# Reading side chains at a minibinder interface

The target is the DnaJ homologue subfamily C member 28 conserved domain-containing protein from Chloroflexota.

Target sequence: MPNIEELLRKAMEEGKFDNLPGKGKPLRLDKNNPYADSDWDLAYHIIKESGYTLPWIETLHEIENNLDSARQELLLAWKWRQTCISNDFSKINVNAEWDGALEVFEDKLIDLNQRIRDYNLEVPNDHFQRPILNFEQEVEKVKTIAE

Starting minibinder sequence: SLSVPERFSENVEIAVDYAALSVRSAREKAEKKIAKGEDGEEVKEEVEAFVKEKLEQLRQMLEKAYREALEELERKGGKPGALEGFPELLALLQ

Modelled complex:
Amino acid sequence: MPNIEELLRKAMEEGKFDNLPGKGKPLRLDKNNPYADSDWDLAYHIIKESGYTLPWIETLHEIENNLDSARQELLLAWKWRQTCISNDFSKINVNAEWDGALEVFEDKLIDLNQRIRDYNLEVPNDHFQRPILNFEQEVEKVKTIAE
Amino acid sequence: SLSVPERFSENVEIAVDYAALSVRSAREKAEKKIAKGEDGEEVKEEVEAFVKEKLEQLRQMLEKAYREALEELERKGGKPGALEGFPELLALLQ
């Protein structure tokens, strides 16, 4: 019988985590989210269908993907916290684990904000600029999505 | 509302997914520490200890969730049919 480490490794290799909540679906954020915008999807689609790829659009796409990934990871940590509380699994220090997840998320947002600042210097005009991410707001968005 | 087997399956998925995320995050952090010049053997020992602890936590959570799901099915007069095929995973938790 494979040990638990082998079982976990195989689950990761077999893509069991590709079905994380929200994976493969657009994030359902409020209308003020600059990264969930059908107008951008349309404009990007038109340029892509022409066979031309603008470098700053590729950078924006990378930023959006990394932000979505960071949000999904924090969402999973939040669901774990709720699961531990709901099942009275008291052997886990849920506050310490949540604080660690918040630290990882904050570090990812710091890196993303640097990429956003660099992206904002590359865009052809101010219309394409993106706002800096606010840590507290992003955490609350994730908790709201947890439904 | 979720049935007992559906709720058990959801708890298992969350526990496995979180353990996997925790291990991946620890390995990524270790790579950054080694890149910054920390002692590679010491960092690897830290990661190995962390992984071992997370796997034990996973085992304990799965055992508790399984035991509670069986108890609830018994109280409701249900059958553990949807929990069938879990013995291999539980054997790994021993």

Every structure and outcome here is computed rather than measured, with the effect of each substitution inferred from how a model rates the interface it predicts.

## The flanks of the helical interface

Step 1. What happens when R24Y replaces an arginine on the binder's first helix with tyrosine?

Result: Predicted affinity is essentially unchanged. R24 forms a salt bridge with target E73, whereas the tyrosine finds no lasting partner, which suggests that the bridge contributes little. The starting design remains the parent sequence, the best so far and the basis for the next step.

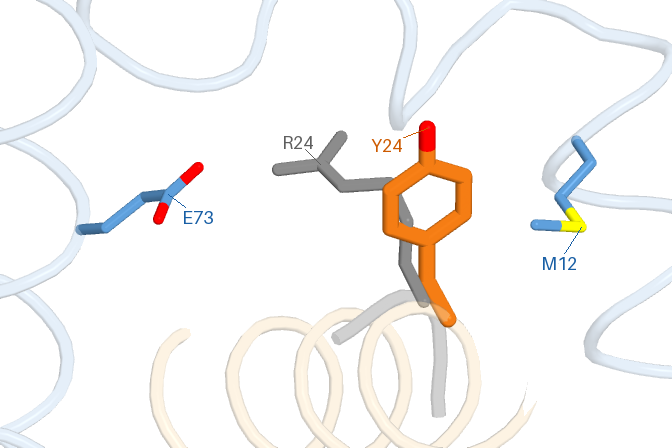
R24Y beside target M12 and E73, with the old side chain in gray, the new one in orange and target residues in blue. These views use one predicted model apiece and draw its polar contacts as dashes; some don't hold up in repeat predictions, and the text doesn't count them.

Step 2. How does the design respond to K64W, on its second helix?

Result: Predicted affinity falls, and K64 stays. The lysine only grazes target N87, D88 and F89, and with tryptophan the model cannot place the binder reliably. A bulky, rigid ring may suit this partly polar edge less well than a flexible chain.

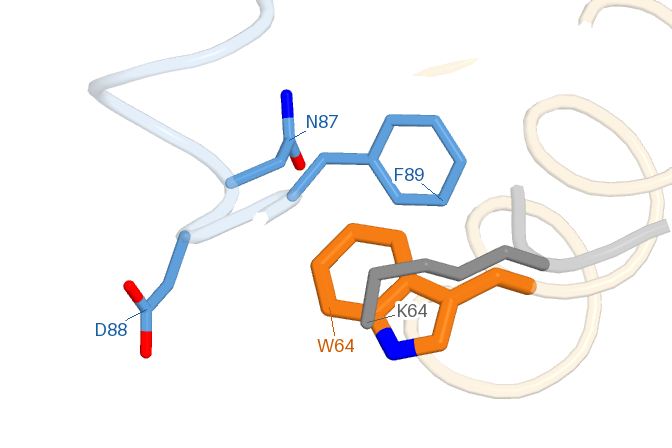
K64W with target N87, D88 and F89.

Step 3. Back on the first helix, what does the smaller ring of R24H do?

Result: There is no appreciable change in predicted affinity, so the parent sequence stands. Histidine also gives up the salt bridge to target E73. The binder shifts: its Y18 loses a hydrogen bond to target E97 and its Q60 leaves target F89, while its M61 reaches target I92.

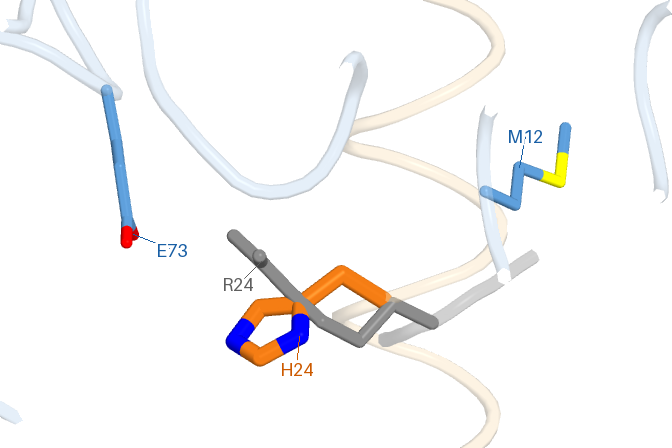
R24H near target M12 and E73.

## The first helix and a binder loop

Step 4. What follows from S9R, which puts a long, positive side chain early in the first helix?

Result: Predicted affinity rises sharply, and S9R enters the parent sequence. Serine has no stable contact, but arginine lies against target G22 and K23 and hydrogen-bonds to the G22 backbone. Its extra reach plausibly engages a stretch of the target that serine misses. The gain comes even though binder Q60 leaves target F89.

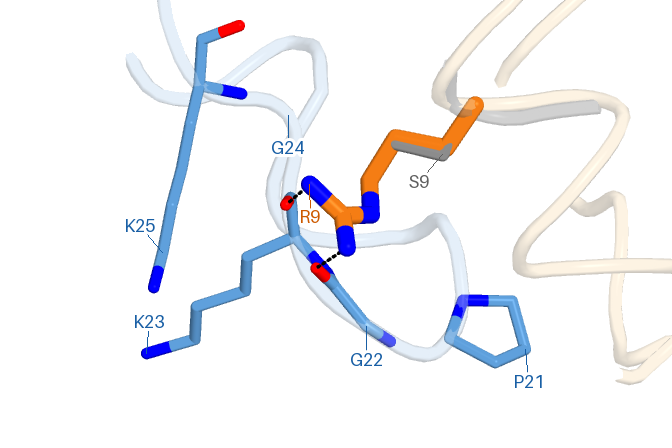
S9R with target P21, G22, K23, G24 and K25, the old binder superimposed on the new pose.

Step 5. How do P5L and R9A fare together at this end of the helix?

Result: The pair brings a steep fall in predicted affinity and is dropped. In the parent sequence, P5 rests on target P21 and R9 on target G22 and K23; the variant has no dependable placement. Shortening R9 is a plausible cause, but its effect cannot be separated from that of replacing the proline.

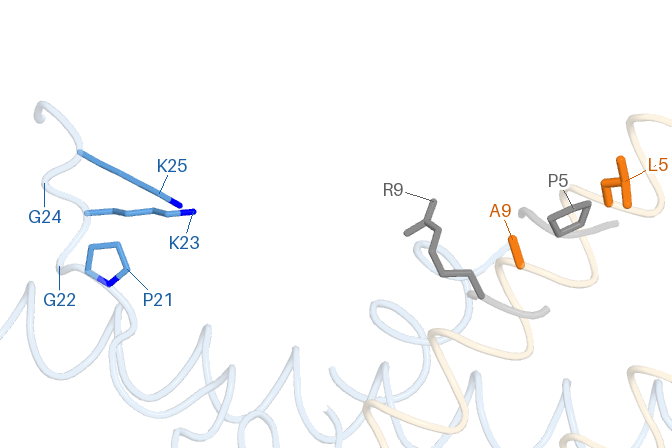
P5L and R9A beside target P21, G22, K23, G24 and K25.

Step 6. What does Y18V do in the middle of the first helix?

Result: Predicted affinity falls a long way, so Y18 is kept. The tyrosine packs against target L76, A77 and W80, while the valine variant yields no trustworthy complex. Valine is hydrophobic but probably too short to cover this patch, and its branching is less favorable in a helix.

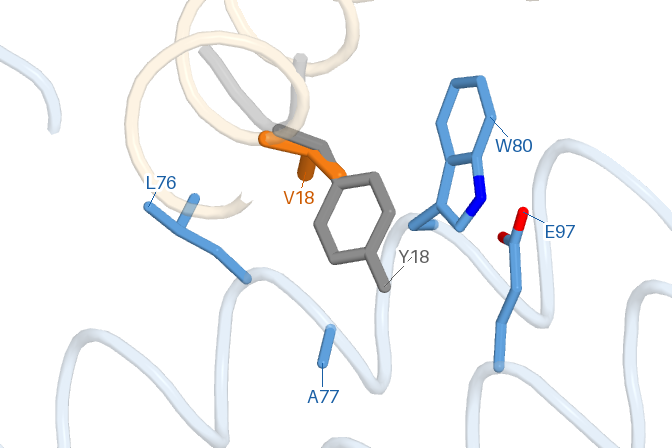
Y18V with target L76, A77, W80 and E97.

Step 7. What happens when E84W puts an aromatic ring in a binder loop?

Result: Predicted affinity holds level, and E84 stays. Glutamate skims target N19, whereas tryptophan lies against target K16 and F17. Binder V16 also meets target M12, and binder V23 and R27 engage target E5. However, binder P5 and R9 lose their packing along target P21 to K23, so gains and losses may cancel.

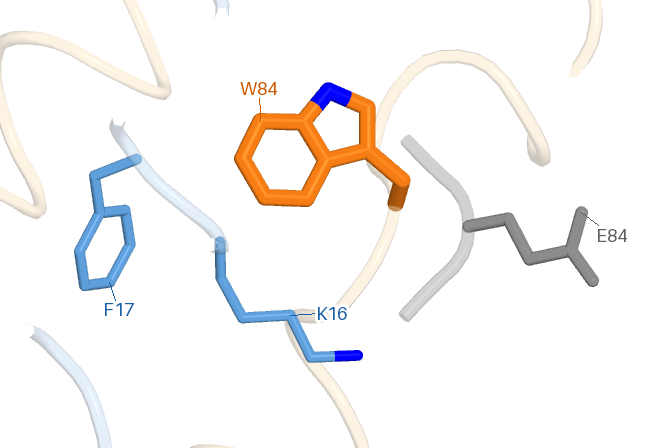
E84W beside target K16 and F17.

Step 8. With R9 now in the parent sequence, how does R24Y behave?

Result: Once more, predicted affinity hardly moves, and the substitution is not adopted. The salt bridge to target E73 disappears and the binder repositions. Its Q60 regains target F89, while its V12, V16 and V51 leave target F17, L8 and M1, respectively. Position 24 appears tolerant in both backgrounds.

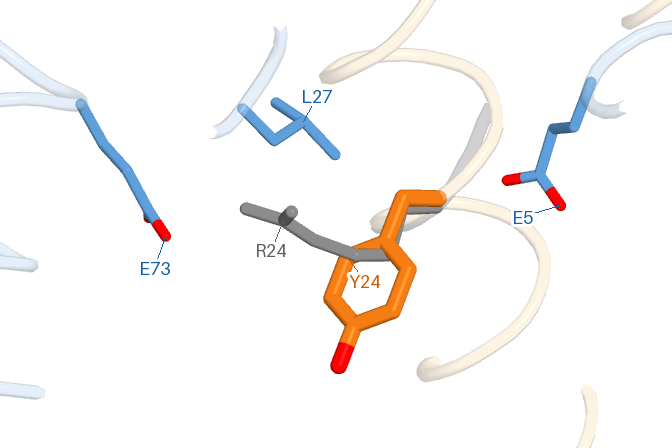
R24Y with target E5, L27 and E73.

Step 9. What comes of combining R9L on the first helix with A65H on the second?

Result: A large fall in predicted affinity leaves the parent sequence as it is. Leucine cannot make the arginine's hydrogen bond to target G22, and histidine adds bulk where A65 just brushes target N87. Either could matter, but the model settles on no clear arrangement, and this step isolates neither.

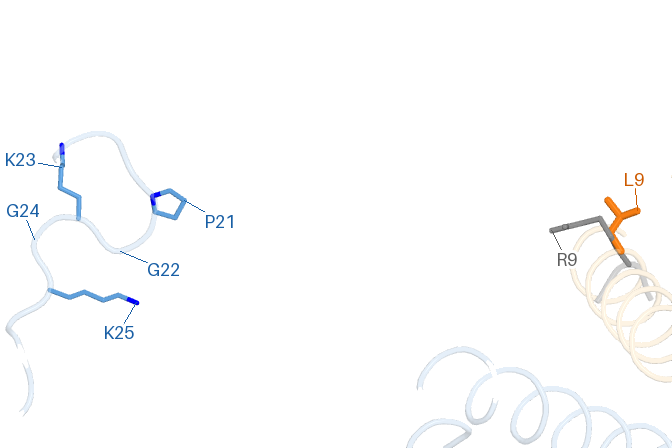
R9L near target P21, G22, K23, G24 and K25.

## Along the first helix and the binder's N terminus

Step 10. What is the effect of enlarging two small first-helix residues through A19F and S25Q?

Result: Predicted affinity rises, and both substitutions are carried forward. A19 scarcely reaches target I4, but phenylalanine spreads across I4, E5 and L8 on a target helix. Glutamine hydrogen-bonds to target E73, where S25 has no regular partner. Binder R27 also gains a salt bridge to target E5, and binder Q60 meets target F89. Both added nonpolar burial and the new hydrogen bond could help; their shares are unknown.

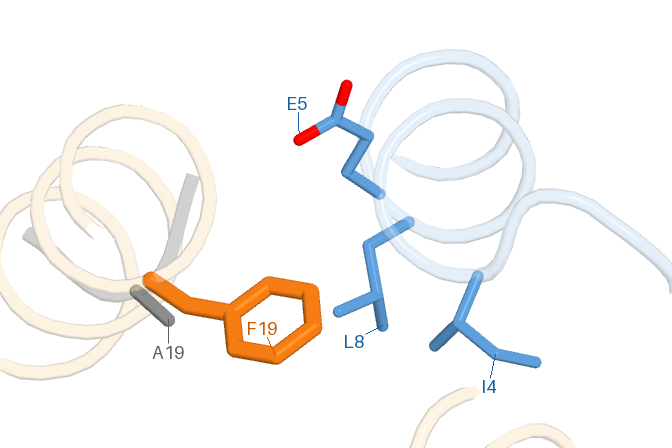
A19F with target I4, E5 and L8.

Step 11. How does the middle of this helix respond to D17M together with Y18K?

Result: Predicted affinity falls heavily, and neither is kept. Methionine retains the contact of D17 with target L76 and adds target L29. Lysine still touches target W80, but loses the tyrosine's packing on target L76 and A77 and its hydrogen bond to target E97. The binder moves, drawing its F19 off target I4 and E5 and its E13 off target M12. Given Y18V, losing the ring is the likelier cause, though D17M may contribute.

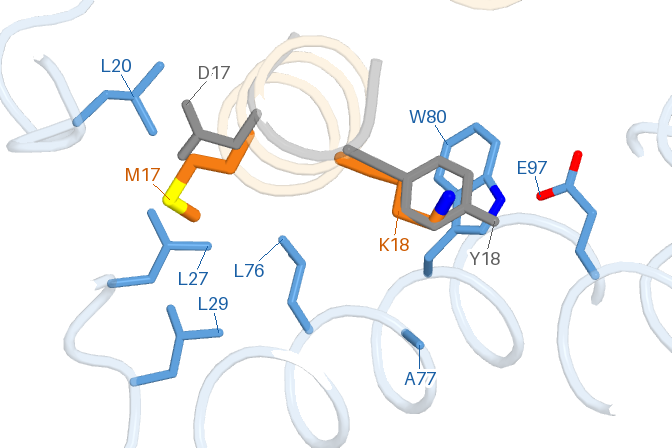
D17M and Y18K among target L20, L27, L29, L76, A77, W80 and E97.

Step 12. What does S3I do in the binder's N-terminal loop?

Result: It leaves predicted affinity about where it was, and S3 remains. Neither serine nor isoleucine holds a contact with the target, so the added hydrophobic surface seems to go unused. Binder M61 loses touch with target N87 at no evident cost.

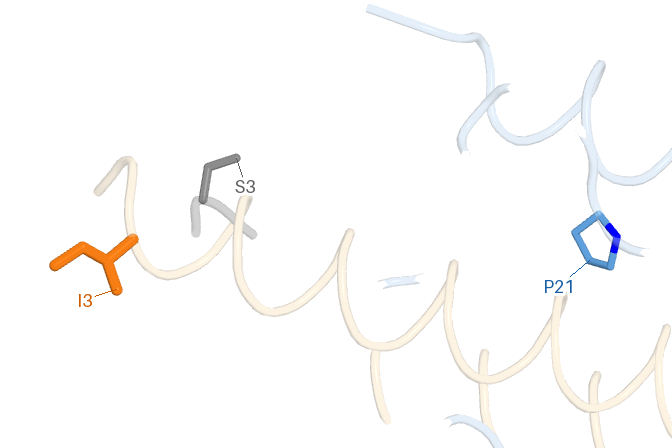
S3I near target P21.

Step 13. What happens when Y18E places an acid in the middle of the first helix?

Result: The fall in predicted affinity is large, so the tyrosine stays. Glutamate keeps contact with target W80 but not L76 or A77, and it puts a negative charge near target E97, formerly a hydrogen-bond partner. New packing between binder R9 and target F17 does not compensate. Repulsion may add to the damage, but the valine and lysine variants also fare poorly, pointing to the missing tyrosine ring as the shared problem.

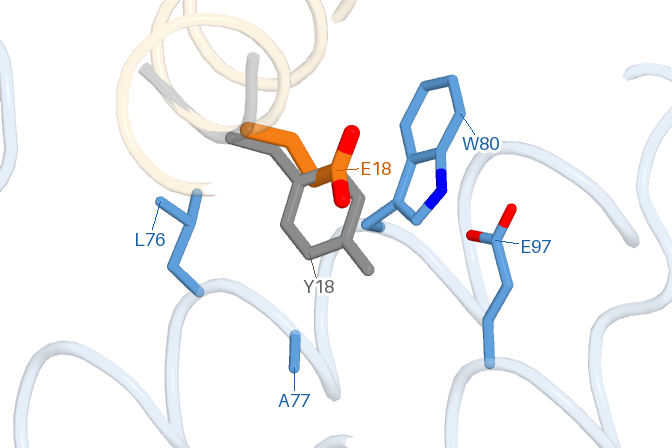
Y18E with target L76, A77, W80 and E97.

Step 14. One helical turn further on, how does L21E fare?

Result: Predicted affinity falls, and L21 is retained. Leucine sits against target E73 and L76. Glutamate still reaches L76 but brings its charge close to that of E73, probably turning a comfortable contact into a repulsive one. Binder E13 also loses its contact with target M12.

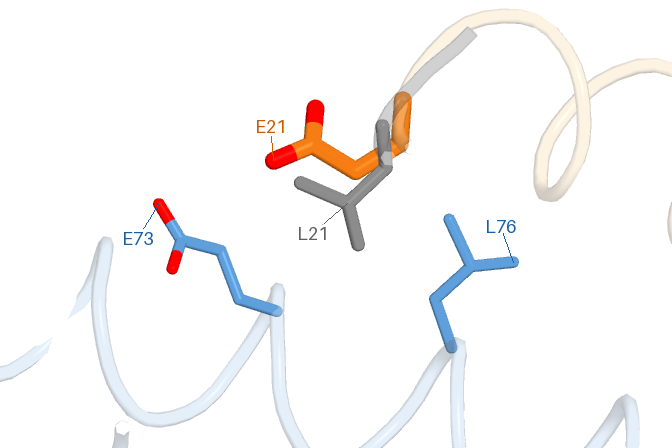
L21E beside target E73 and L76.

Step 15. What about an acid earlier in the same helix, through I14D?

Result: Predicted affinity falls steeply, and the substitution is discarded. Isoleucine nestles against target L27, K79 and W80, and aspartate trades that packing for a salt bridge with K79. Meanwhile, binder E68 replaces binder M61 against target N87. The charge pair apparently cannot repay the loss of nonpolar contact.

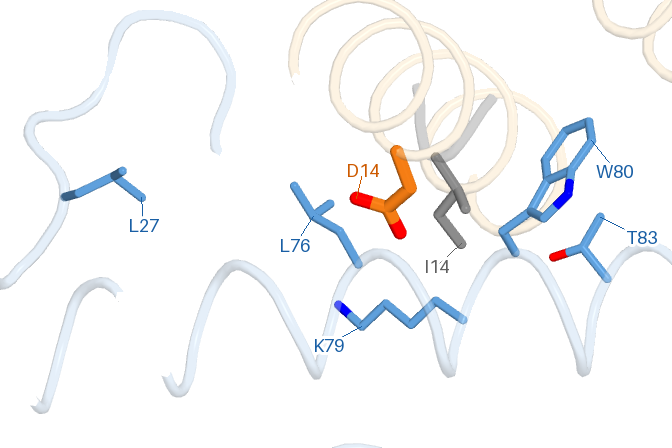
I14D among target L27, L76, K79, W80 and T83.

Step 16. How does the same position respond to an aromatic side chain, I14Y?

Result: Here too predicted affinity falls sharply, and I14 stays. Tyrosine touches target K79 and W80 but loses target L27. Other contacts rearrange: binder Y18 trades packing on target L76 for E97, binder M61 trades target T83 for I92, binder Q60 leaves target F89, and binder N11 hydrogen-bonds to target N87. Together with I14D, this suggests a site sensitive to shape as well as polarity.

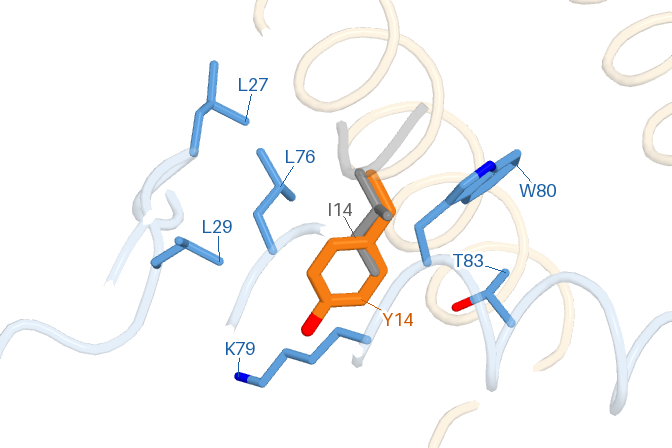
I14Y among target L27, L29, L76, K79, W80 and T83.

Step 17. What happens when L2R, in the N-terminal loop, accompanies R9L?

Result: Predicted affinity is roughly the same, and the parent sequence is unchanged. Position 2 has no persistent contact with either side chain. R9 now packs against target L20 and K23, whereas leucine only grazes target F17 and L20. The binder shifts, and its E13, F19 and M61 lose target M12, E5 and N87, respectively.

The contacts do not explain why this is tolerated. Arginine is evidently dispensable in this variant, so the fall in step 9 may reflect A65H or the earlier background.

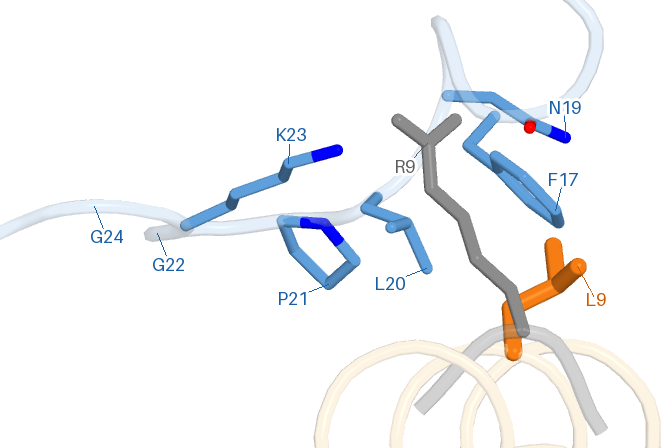
R9L with target F17, N19, L20, P21, G22, K23 and G24.

## The face of the second helix

Step 18. What does M61F do by exchanging a flexible second-helix side chain for a ring?

Result: Predicted affinity rises, and M61F joins the parent sequence. Phenylalanine touches the same target residues as methionine: W80, T83, N87 and F89. A rigid ring may fit more snugly beside the target's aromatic side chains. Binder R9 also gains packing on target F17, and binder N11 a hydrogen bond to target N87, although I14Y shows that this bond does not guarantee a gain.

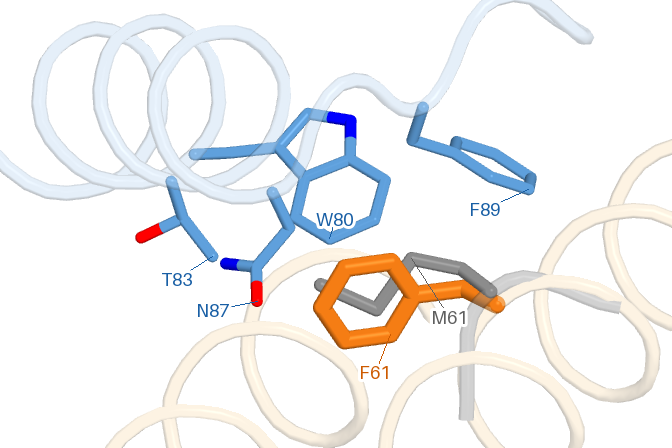
M61F with target W80, T83, N87 and F89.

## The whole interface

The best design of the series carries S9R, A19F, S25Q and M61F. Its interface is modelled with confidence, and its predicted affinity is far above that of the start.

Final sequence: SLSVPERFRENVEIAVDYFALSVRQAREKAEKKIAKGEDGEEVKEEVEAFVKEKLEQLRQFLEKAYREALEELERKGGKPGALEGFPELLALLQ

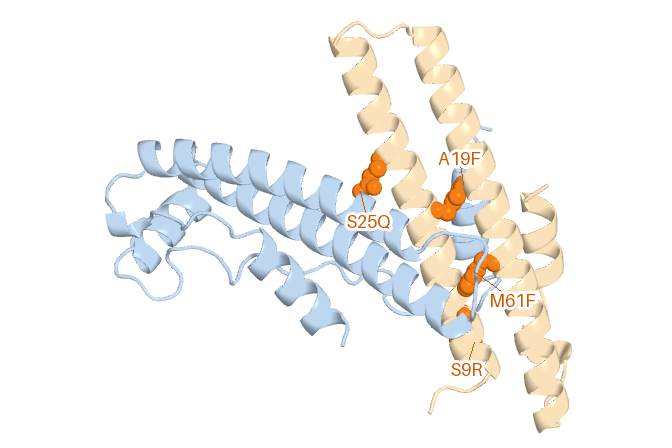
The final complex, with the target in pale blue, the binder in pale orange and side chains that differ from the start as orange spheres.

The predictions favor a binder that packs closely around target W80. That means isoleucine at binder position 14, phenylalanine at 61, and tyrosine at 18, where the ring packs and the hydroxyl reaches target E97. Nearby, leucine at 21 covers target L76 without bringing a negative charge to target E73.

Beyond this core, they favor phenylalanine at binder position 19 and glutamine at 25, supported only as a pair. At position 9, a long arginine reaching toward target F17 to K23 is strongly preferred over serine, though leucine is tolerated in one later variant. Binder positions 3, 24 and 84 appear indifferent to the substitutions tried.

The predictions argue against small or charged replacements for binder Y18, aspartate or tyrosine at 14, glutamate at 21 and tryptophan at 64. On this target, they favor preserving well-fitted nonpolar packing over exchanging it for a salt bridge.